# Reading a Nanobody Interface, One Trial at a Time

The target is a polyketide cyclase/dehydrase and lipid transport protein from an unclassified Amycolatopsis.

Target sequence: MLAEAAGVVPRPPDEVFERLRGWLTAGGHPMRMDVDADRGFVAVQGGWWYRGEYRVTADPAGSRVEHRVVNAAEWGRWGVPLANRFFLGYREKVAAGFAGLLRELGGPE

Starting nanobody, numbered sequentially along the chain: QVQLVESGGGLVQAGDSLRLSCAASGRTLDVSAMGWFRQAPGKERERVASINTDSGSTDYADSVKGRFTISRDNAKRTLYLQMNTLKPEDTAVYYCAAQDFVFRAYWGQGTQVTVSS

Co-folded model of the target and the binder:
Amino acid sequence: MLAEAAGVVPRPPDEVFERLRGWLTAGGHPMRMDVDADRGFVAVQGGWWYRGEYRVTADPAGSRVEHRVVNAAEWGRWGVPLANRFFLGYREKVAAGFAGLLRELGGPE
Amino acid sequence: QVQLVESGGGLVQAGDSLRLSCAASGRTLDVSAMGWFRQAPGKERERVASINTDSGSTDYADSVKGRFTISRDNAKRTLYLQMNTLKPEDTAVYYCAAQDFVFRAYWGQGTQVTVSS
């Protein structure tokens, strides 16, 4: 696991999940998108090194949204050890992007 | 919000070179990866070359290794694909693509590359 983030959105899980799917495709469909709607799971791969996973579950305040970044292929991890400082900056950018996503998922629209 | 516009496509003969350009605008600091994809008629879109904006790592499809080179000019917000020793099999619409740090994808409109025998 390369990065993770989680937060709560004050909307029902089915609504948040559909908003998330729409958000992920708004700029065009990814090369690969895996959906398990019964489990509130969606994952995206762009044909690059990383896979982004999302899970939406119920929370007393609405929905909990979890995000994980994982290696897309086992041998694709060979480039990762050279980038220890790169992972610190990467995780900060993931966290910032995720905070922006949560604001959009919870927003009026 | 990232907008991508490709240019540099055209009709060339086998063995020729072309350089594709992709001008990026908008929130380009939010992208984690950029790449070139292509789609030939009747085929699925395939990755041609990619660059990780954090690590600088590049990767290529086997069919283009040694012939194609991906590069970036960060000052001009431009991604390039240098295509050498072109073959008829390289005929396709080439798309510039980017991905942000939370996996939203952005695609350009595509530029046609046609390689005749």
């Amino acid at each position: 696991m390369l990065a993770e983030a989680a937060g709560v959105v004050p909307r029902p899980p089915d609504e948040v999940f559909e908003r998330l799917r729409g958000w992920l495709t708004a700029g065009g469909h990814p090369m690969r998108m895996d959906v398990d709607a019964d489990r509130g799971f969606v994952a995206v791969q762009g044909g690059w090194w990383y896979r982004g996973e999302y899970r939406v579950t119920a929370d007393p305040a609405g929905s909990r949204v979890e995000h994980r970044v994982v290696n897309a292929a086992e041998w694709g991890r060979w480039g990762v050890p050279l980038a220890n400082r790169f992972f610190l900056g990467y995780r900060e950018k993931v966290a910032a992007g995720f905070a922006g996503l949560l604001r959009e998922l919870g927003g009026p629209e | 919000q990232v907008q991508l516009v490709e240019s540099g496509g055209g009709l060339v003969q086998a063995g020729d070179s072309l350089r594709l350009s992709c001008a990026a605008s908008g929130r380009t600091l939010d992208v984690s990866a950029m790449g070139w994809f292509r789609q030939a008629p009747g085929k699925e879109r395939e990755r041609v070359a990619s660059i990780n904006t954090d690590s600088g790592s590049t990767d290529y499809a086997d069919s283009v290794k040694g012939r194609f080179t991906i590069s970036r000019d960060n000052a001009k917000r431009t991604l390039y694909l240098q295509m050498n020793t072109l073959k008829p099999e390289d005929t396709a619409v080439y798309y510039c693509a980017a991905q942000d740090f939370v996996f939203r994808a952005y695609w350009g409109q595509g530029t046609q590359v046609t390689v005749s025998s």

Every structure and outcome below is a prediction model's computed view of the interface, not a laboratory measurement.

## Trial 1: Phe103→Asn/Arg104→Glu

What happens when two neighbours in CDR3 of the starting design, an aromatic and a positively charged residue, become Asn and Glu?

Result: The modelled interface deteriorates sharply, and the starting design remains the current lead. In that lead, Phe103 lies against the target's Val44, Tyr50, Arg51, Gly52, His67 and Val69, while the Arg104 side chain hydrogen-bonds to the backbone of the target's Trp23 and rests against that residue. With both changes, the model no longer settles on a reliable placement, so no new contacts can be read. The charge reversal at 104 probably contributes, but the pair cannot be separated.

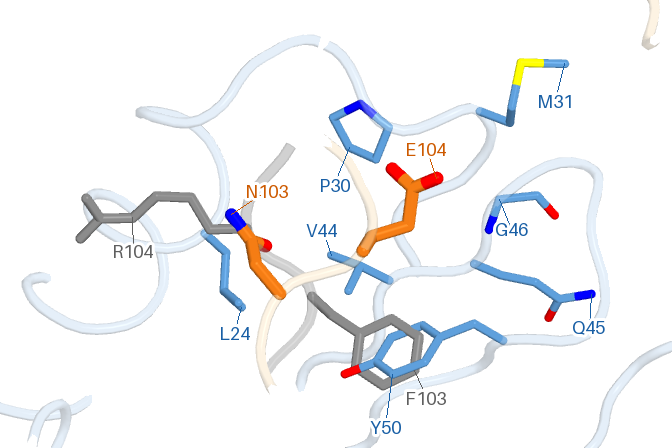
Close-up of Phe103→Asn/Arg104→Glu, with the old side chains gray, the new ones orange and target residues, including Val44 and Tyr50, blue. The close-ups each come from a single predicted structure, whose polar contacts are dashed; the discussion ignores those that don't recur across predictions.

## Trial 2: Asp54→Glu/Ala105→Leu

Can the current lead take a longer acid in CDR2 together with a larger hydrophobic residue in CDR3?

Result: The pair is predicted to be neutral, and the lead is unchanged. Asp54 sits against the target's Phe86; Glu54 instead forms a salt bridge with the target's Lys93. Ala105 makes only marginal contact with the target, whereas Leu105 reaches Pro30 and Trp48. These new contacts bring no overall gain, and the contact picture does not say why.

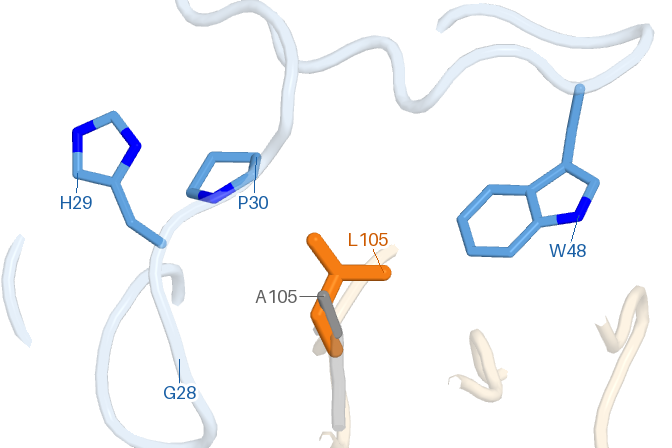
Close-up of Ala105→Leu with the target's Gly28, His29, Pro30 and Trp48.

## Trial 3: Ala33→Ile/Ser55→Thr/Phe103→Leu/Arg104→Lys

How does the lead respond to four conservative changes, one in CDR1, one in CDR2 and two in CDR3?

Result: Predicted binding is weaker, so none of the four is carried forward. Ile33 still meets the target's Trp48, as Ala33 does, and Thr55 adds only a faint touch to Phe86. Lys104 keeps both the hydrogen bond to the backbone of the target's Trp23 and the contact with that residue. Leu103, however, loses Val44 and His67, and the binder's Ser50 and Asn52 both lose the target's Trp49. The smaller contact area is a likely reason, though no single change can be blamed.

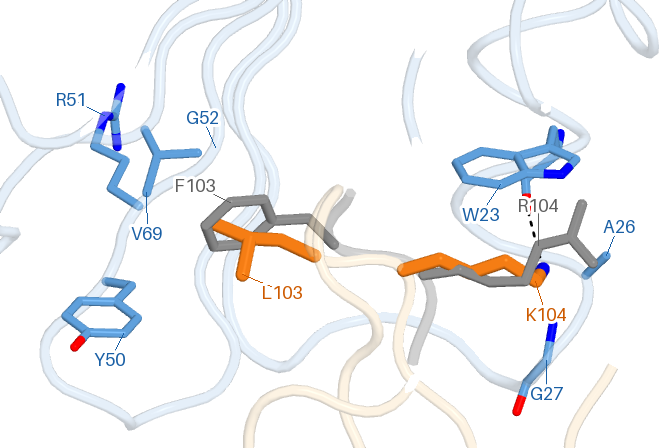
Close-up of Phe103→Leu/Arg104→Lys with the target's Trp23, Tyr50, Arg51 and Val69.

## Trial 4: Ser50→Trp/Ala105→Lys

What if a small CDR2 residue becomes a large aromatic while a small CDR3 residue becomes a long, charged one?

Result: The pair is predicted to be strongly deleterious, and the lead stays as it is. Ser50 lies against the target's Trp48 and Trp49, and Ala105 brushes Leu24, Gly27 and Gly28. The model finds no dependable arrangement for the changed binder. Both new side chains are much bulkier than the old, so crowding is a reasonable inference, but either could be the cause.

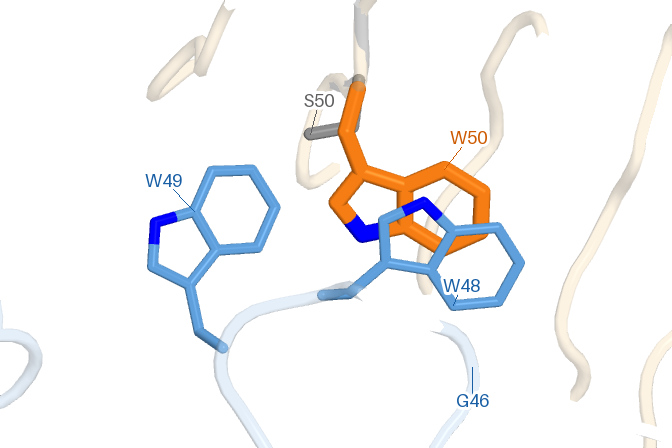
Close-up of Ser50→Trp, with the variant laid onto the earlier design's pose, beside the target's Gly46, Trp48 and Trp49.

## Trial 5: Ile51→Val/Ser55→Arg

Does CDR2 of the lead benefit from a slightly trimmed hydrophobic residue and a new positive charge?

Result: The modelled interface deteriorates, and the lead holds. Ile51 has only a light touch on the target's Trp49, which Val51 loses; the binder's Ser50 also loses Trp49. Ser55 has no steady partner, while Arg55 reaches the target's Phe86 but comes close to the target's Arg85. Repulsion between the two positive charges probably offsets the added contact.

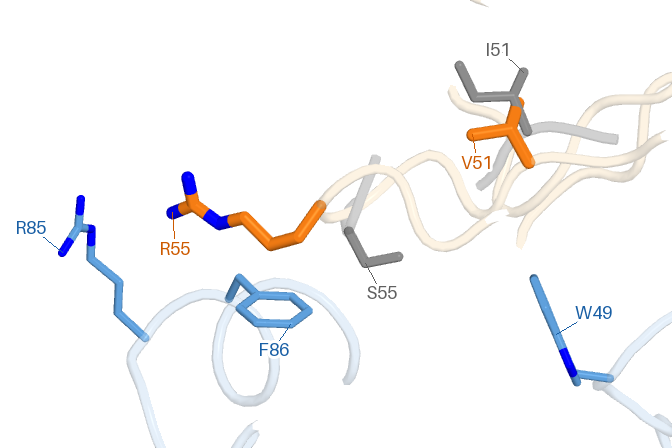
Close-up of Ile51→Val/Ser55→Arg with the target's Trp49, Arg85 and Phe86.

## Trial 6: Asn52→Val/Phe103→Tyr

Can the lead exchange a polar CDR2 residue for a hydrophobic one while Phe103 in CDR3 gains a hydroxyl group?

Result: Predicted binding is much weaker, and the lead is kept. Asn52 contacts the target's Trp49, and Phe103 fills the area around Val44, Tyr50 and His67. No trustworthy pose emerges to show where Val52 and Tyr103 would go. The added hydroxyl may sit poorly among hydrophobic neighbours, but the loss of Asn52 is an equally open explanation.

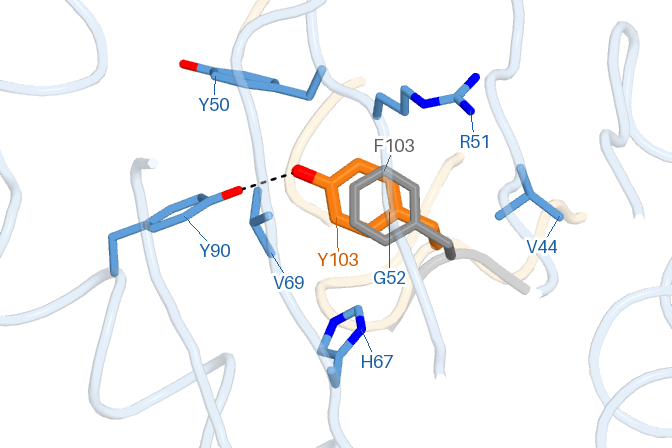
Close-up of Phe103→Tyr with the target's Val44, Tyr50, His67 and Val69.

## Trial 7: Ala98→Tyr/Arg104→Phe

What follows from placing two aromatic residues in CDR3, one replacing a small side chain and the other a charged one?

Result: This pair is predicted to be highly deleterious; the lead does not change. Ala98 only grazes the target's Trp48, but Arg104 holds the backbone of Trp23 through its side chain. Phe104 cannot make that side-chain hydrogen bond, a likely part of the problem. Tyr98 also adds considerable bulk, and the model offers no clear pose with which to divide the blame.

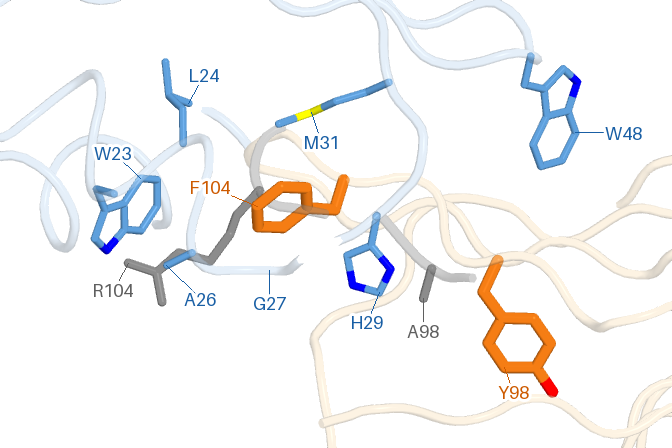
Close-up of Ala98→Tyr/Arg104→Phe with the target's Trp23, Leu24, His29 and Trp48.

## Trial 8: Thr58→Pro/Asp59→Glu/Arg104→Ala/Tyr106→Arg

Can two changes late in CDR2 and two in CDR3 work together on the lead?

Result: Predicted binding is weaker, and all four changes are set aside. The binder shifts on the target. Ala104 gives up the Trp23 interactions and rests against Val44 and Gln45, while the Arg106 side chain gains a hydrogen bond to the backbone of the target's Gly27. Glu59 meets Pro81, and Pro58 has no steady partner. Losing the charged side chain at 104 probably costs more than the new contact at 106 returns, though the shift affects the whole interface.

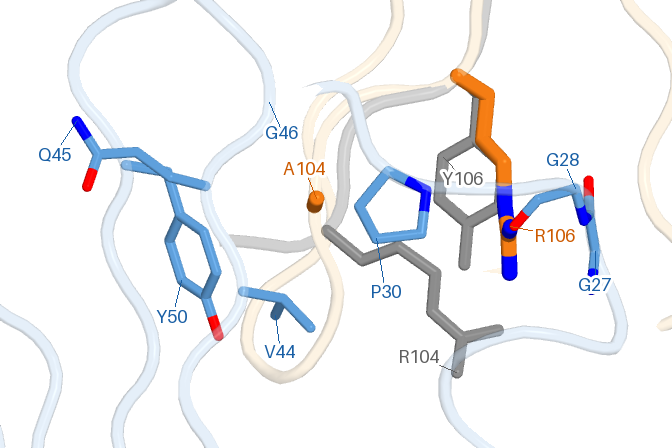
Close-up of Arg104→Ala/Tyr106→Arg, with the old binder laid onto the new pose, near the target's Gly27, Val44 and Gln45.

## Trial 9: Gly35→Ser/Phe103→Tyr

How does the lead fare when Gly35 in CDR1 gains a small polar side chain and Phe103 again becomes Tyr?

Result: The modelled interface deteriorates sharply, leaving the lead in place. Gly35 lightly touches the target's Trp48, and Phe103 has its broad contact around Tyr50. Neither replacement can be placed with confidence. Tyr103 now appears in two failed pairs with different partners, which raises suspicion about its extra hydroxyl without proving the point.

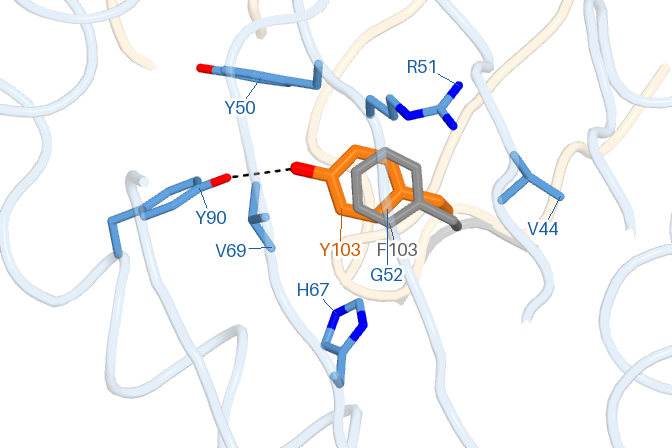
Close-up of Phe103→Tyr with the target's Tyr50, Arg51, Gly52 and Tyr90.

## Trial 10: Asp54→Glu/Ser57→Asp/Asp100→Glu/Tyr106→Val

What if the lead receives two longer acids, one new acid and a hydrophobic residue in place of Tyr106?

Result: The set is predicted to be strongly deleterious, and the lead survives. Asp54 contacts the target's Phe86; Ser57, Asp100 and Tyr106 have only slight contacts, with Trp49, Trp23 and Gly27 respectively. The changed binder has no settled pose. Glu54 is tolerated in Trial 2, so the trouble more likely involves the other changes, perhaps the extra negative charge at 57.

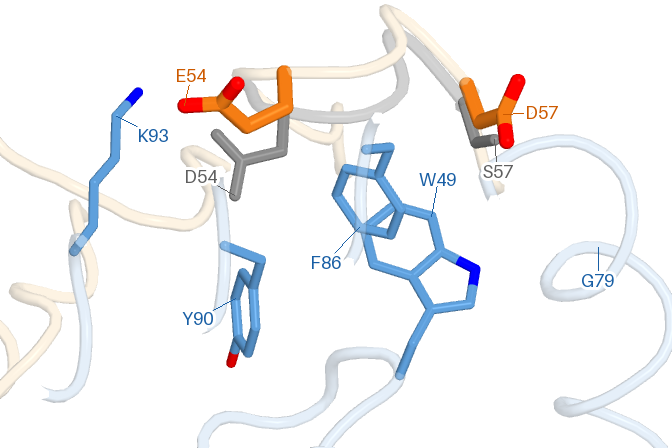
Close-up of Asp54→Glu/Ser57→Asp, with the variant laid onto the earlier design's pose, near the target's Trp49, Phe86 and Lys93.

## Trial 11: Ser50→Arg/Asp54→Pro/Arg104→Leu/Tyr106→Arg

Can the lead accept a rearranged set of charges across CDR2 and CDR3?

Result: Predicted binding is much weaker, and nothing is carried forward. Ser50 normally meets the target's Trp48 and Trp49, Asp54 meets Phe86, and Arg104 bonds to the backbone of Trp23. The model gives no firm replacement for these contacts. Leu104 lacks the polar group needed for its predecessor's hydrogen bond, a plausible but unisolated cause.

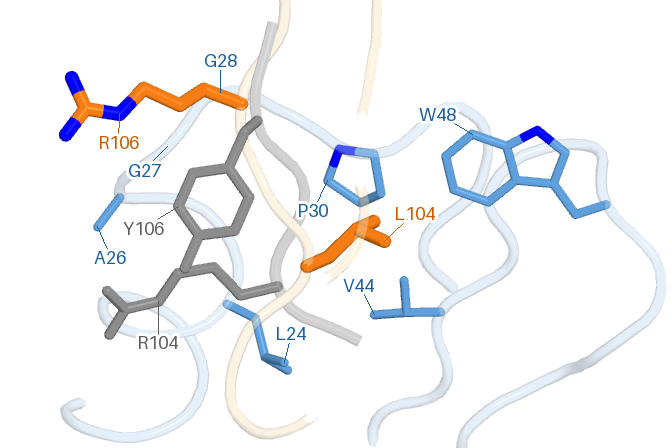
Close-up of Arg104→Leu/Tyr106→Arg, with the variant laid onto the earlier design's pose, near the target's Leu24, Gly27 and Val44.

## Trial 12: Ser55→Thr/Ala105→His

What do an added methyl group in CDR2 and an aromatic, polar residue in CDR3 do to the lead?

Result: The modelled interface improves, and this variant becomes the current lead. Thr55 barely reaches the target's Phe86, where Ser55 has no steady contact. His105 makes the larger difference in contacts: it meets Pro30, Val44 and Gly46, in place of Ala105's marginal touches. The larger ring probably helps by covering more of the target, although the pair is tested only together.

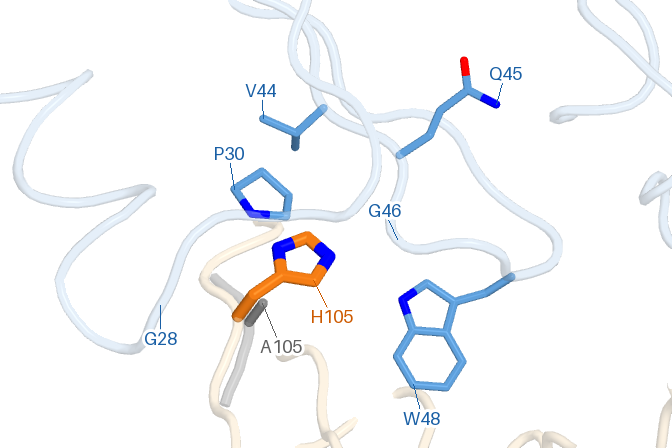
Close-up of Ala105→His with the target's Pro30, Val44, Gly46 and Trp48.

## Trial 13: Ser57→Asn/Asp100→Ser

Does the new lead respond to a larger polar residue in CDR2 and the removal of a negative charge in CDR3?

Result: The changes are predicted to be neutral, so the lead from Trial 12 stands. Asn57 reaches the target's Pro81, whereas Ser57 only skims Trp49. Ser100 loses a faint contact with Trp23. Both positions appear to lie at the margin of the interface, which fits the small effect.

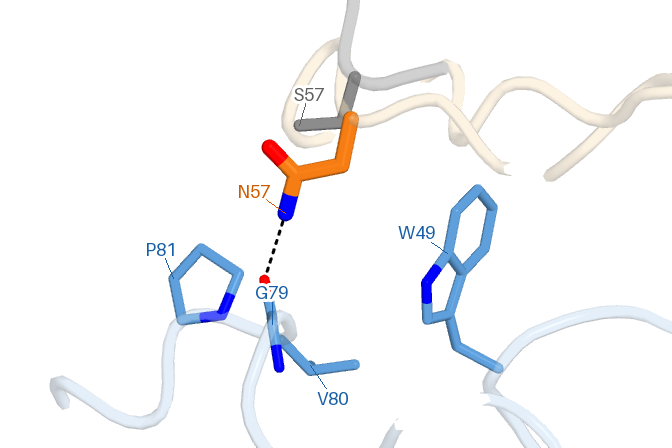
Close-up of Ser57→Asn with the target's Trp49, Gly79, Val80 and Pro81.

## Trial 14: Ser50→Asp/Ser57→Tyr/Asp59→Ser/Arg104→Leu

What happens when three CDR2 positions change along with Arg104 in the current lead?

Result: Predicted binding falls sharply, and the lead is retained. Ser50 sits by the target's Trp48 and Trp49, Ser57 and Asp59 touch Trp49 lightly, and Arg104 grips the backbone of Trp23. No reliable pose shows what replaces them. Asp50 would put a negative charge beside aromatic residues, and Leu104 again removes a hydrogen-bonding side chain; either may contribute.

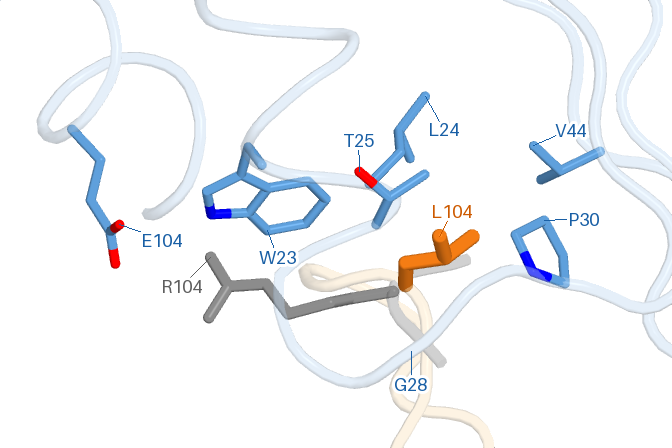
Close-up of Arg104→Leu, with the variant laid onto the earlier design's pose, near the target's Trp23, Leu24, Pro30 and Val44.

## Trial 15: Phe101→Tyr/Phe103→Gly

Can the lead gain a hydroxyl at one CDR3 position while giving up an entire aromatic side chain at another?

Result: The modelled interface improves, and both changes enter the current lead. Tyr101 keeps Phe101's contacts with the target's Tyr90, Lys93 and Val94 and adds a hydrogen bond to Lys93. Gly103 gives up the broad contact of Phe103, but its backbone hydrogen-bonds to Tyr50, which the binder's Gln99 now also touches. The added polar interaction at 101 is a likely benefit; the pair does not reveal whether Gly103 helps or is merely tolerated.

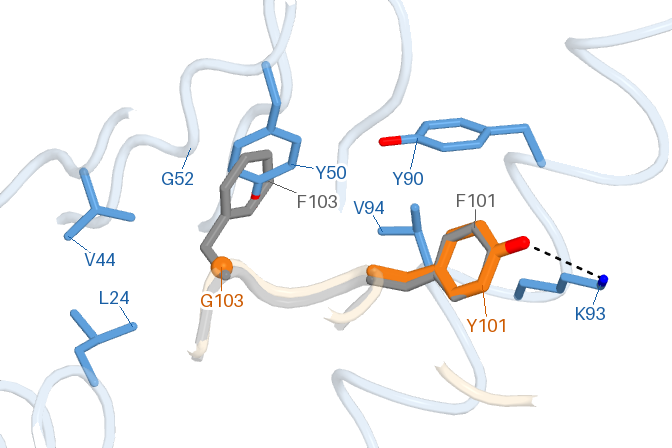
Close-up of Phe101→Tyr/Phe103→Gly with the target's Tyr50, Tyr90, Lys93 and Val94.

## Trial 16: Ala33→Val/Ser50→Met/Ser57→Leu/Asp100→Thr

Does the lead benefit from three more hydrophobic side chains in CDR1 and CDR2, plus the loss of an acid in CDR3?

Result: The set is predicted to be beneficial, and all four changes join the current lead. Val33 touches both Trp48 and Trp49 of the target, where Ala33 meets only Trp48. Met50 keeps the Trp48 contact, Leu57 lightly reaches Trp48, Gly79 and Val80, and Thr100 has no steady partner. The binder's Asn52 and Asp59 also gain Trp48, while the Gln99 side chain exchanges its hydrogen bond to Trp48 for one to the backbone of Gly46. Greater hydrophobic cover around the tryptophans probably helps, but the credit is shared.

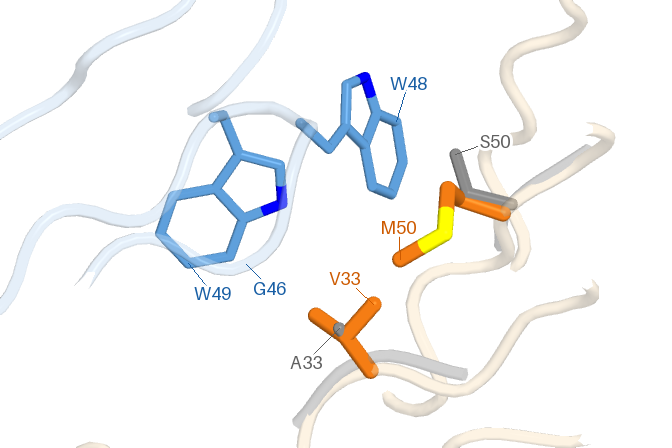
Close-up of Ala33→Val/Ser50→Met with the target's Gly46, Trp48 and Trp49.

## Trial 17: Leu57→Val/Thr58→Met

Can the hydrophobic edge of CDR2 be adjusted further in the lead?

Result: The outcome is predicted to be neutral, and Leu57 and Thr58 remain. Val57 rests more firmly on the target's Trp48 but loses the light contacts with Gly79 and Val80. Met58 touches Trp48 no more than Thr58 does, and the binder's Asp54 loses Phe86. These modest gains and losses may roughly cancel.

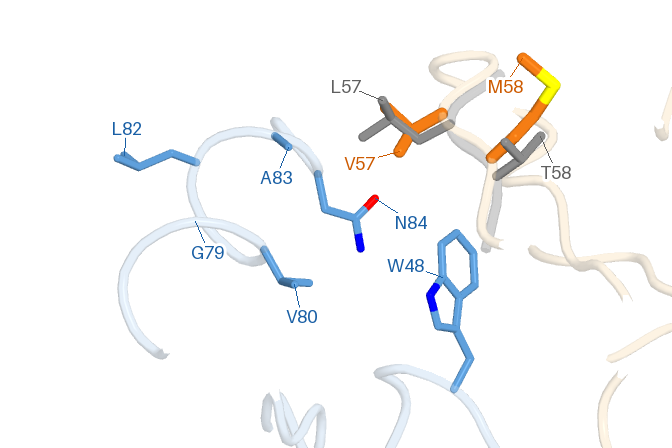
Close-up of Leu57→Val/Thr58→Met with the target's Trp48, Gly79 and Val80.

## Trial 18: Val102→Tyr/His105→Leu

What if a compact CDR3 residue becomes a large aromatic while His105 becomes purely hydrophobic?

Result: Predicted binding is much weaker, so the lead is unchanged. Tyr102 keeps its backbone hydrogen bond to the target's Tyr54 and its contacts with Trp23 and Gly97, but loses Val94 and Phe98. Leu105 keeps Pro30 and loses Val44. Tyr102's added size may suit this site poorly, yet the surviving contacts do not fully explain so large a drop.

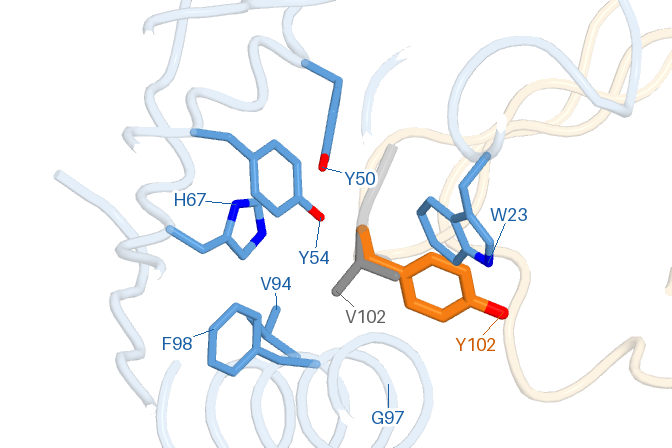
Close-up of Val102→Tyr with the target's Trp23, Tyr54, Val94 and Phe98.

## The final design

The overall best is the design from Trial 16, which also carries the changes from Trials 12 and 15. Its predicted binding is much stronger than the starting design's.

Final nanobody sequence: QVQLVESGGGLVQAGDSLRLSCAASGRTLDVSVMGWFRQAPGKERERVAMINTDTGLTDYADSVKGRFTISRDNAKRTLYLQMNTLKPEDTAVYYCAAQTYVGRHYWGQGTQVTVSS

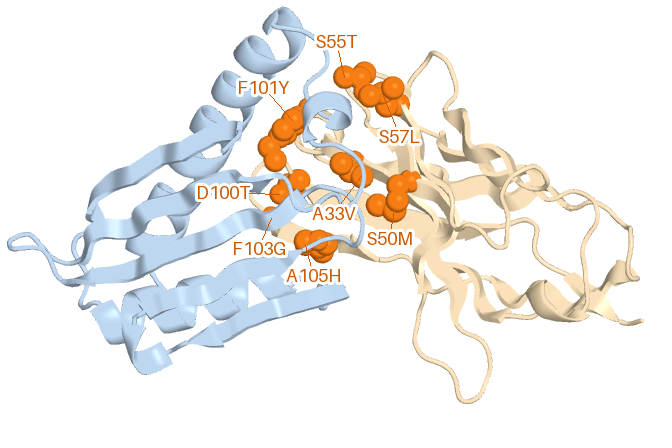
The whole final complex, with the target pale blue, the binder pale orange and the side chains that differ from the start shown as orange spheres.

## What this target wants from a binder

The predictions favor a CDR3 that combines polar anchors with compact hydrophobic contact. Arg104 is the clearest position to preserve: its side chain bonds to the backbone of the target's Trp23, and every set replacing it fares worse, even with Lys, though always alongside other changes. Val102 suits the site formed by Trp23, Val94, Gly97 and Phe98; Tyr there belongs to a failed pair. At 101, an aromatic with a hydroxyl can meet Tyr90 and Val94 while bonding to Lys93. At 103, Gly is accepted in a winning pair, whereas Asn, Leu and Tyr appear only in losing sets. At 105, His is favored, Leu gives mixed results and Lys appears in a failed pair.

Around the target's Trp48 and Trp49, the predictions favor modest hydrophobic residues: Val33 and Met50 belong to the best design, while Trp, Arg and Asp at 50 all occur in failures. Position 57 accepts Asn, Leu or Val, but Asp and Tyr appear in sets that fail. Near Phe86, Thr55 is acceptable, while Arg55 risks repulsion from the target's Arg85. Above all, avoid giving up Arg104's anchor or forcing bulk or charge against the tryptophans; because most changes are tested in groups, these remain guides rather than isolated rules.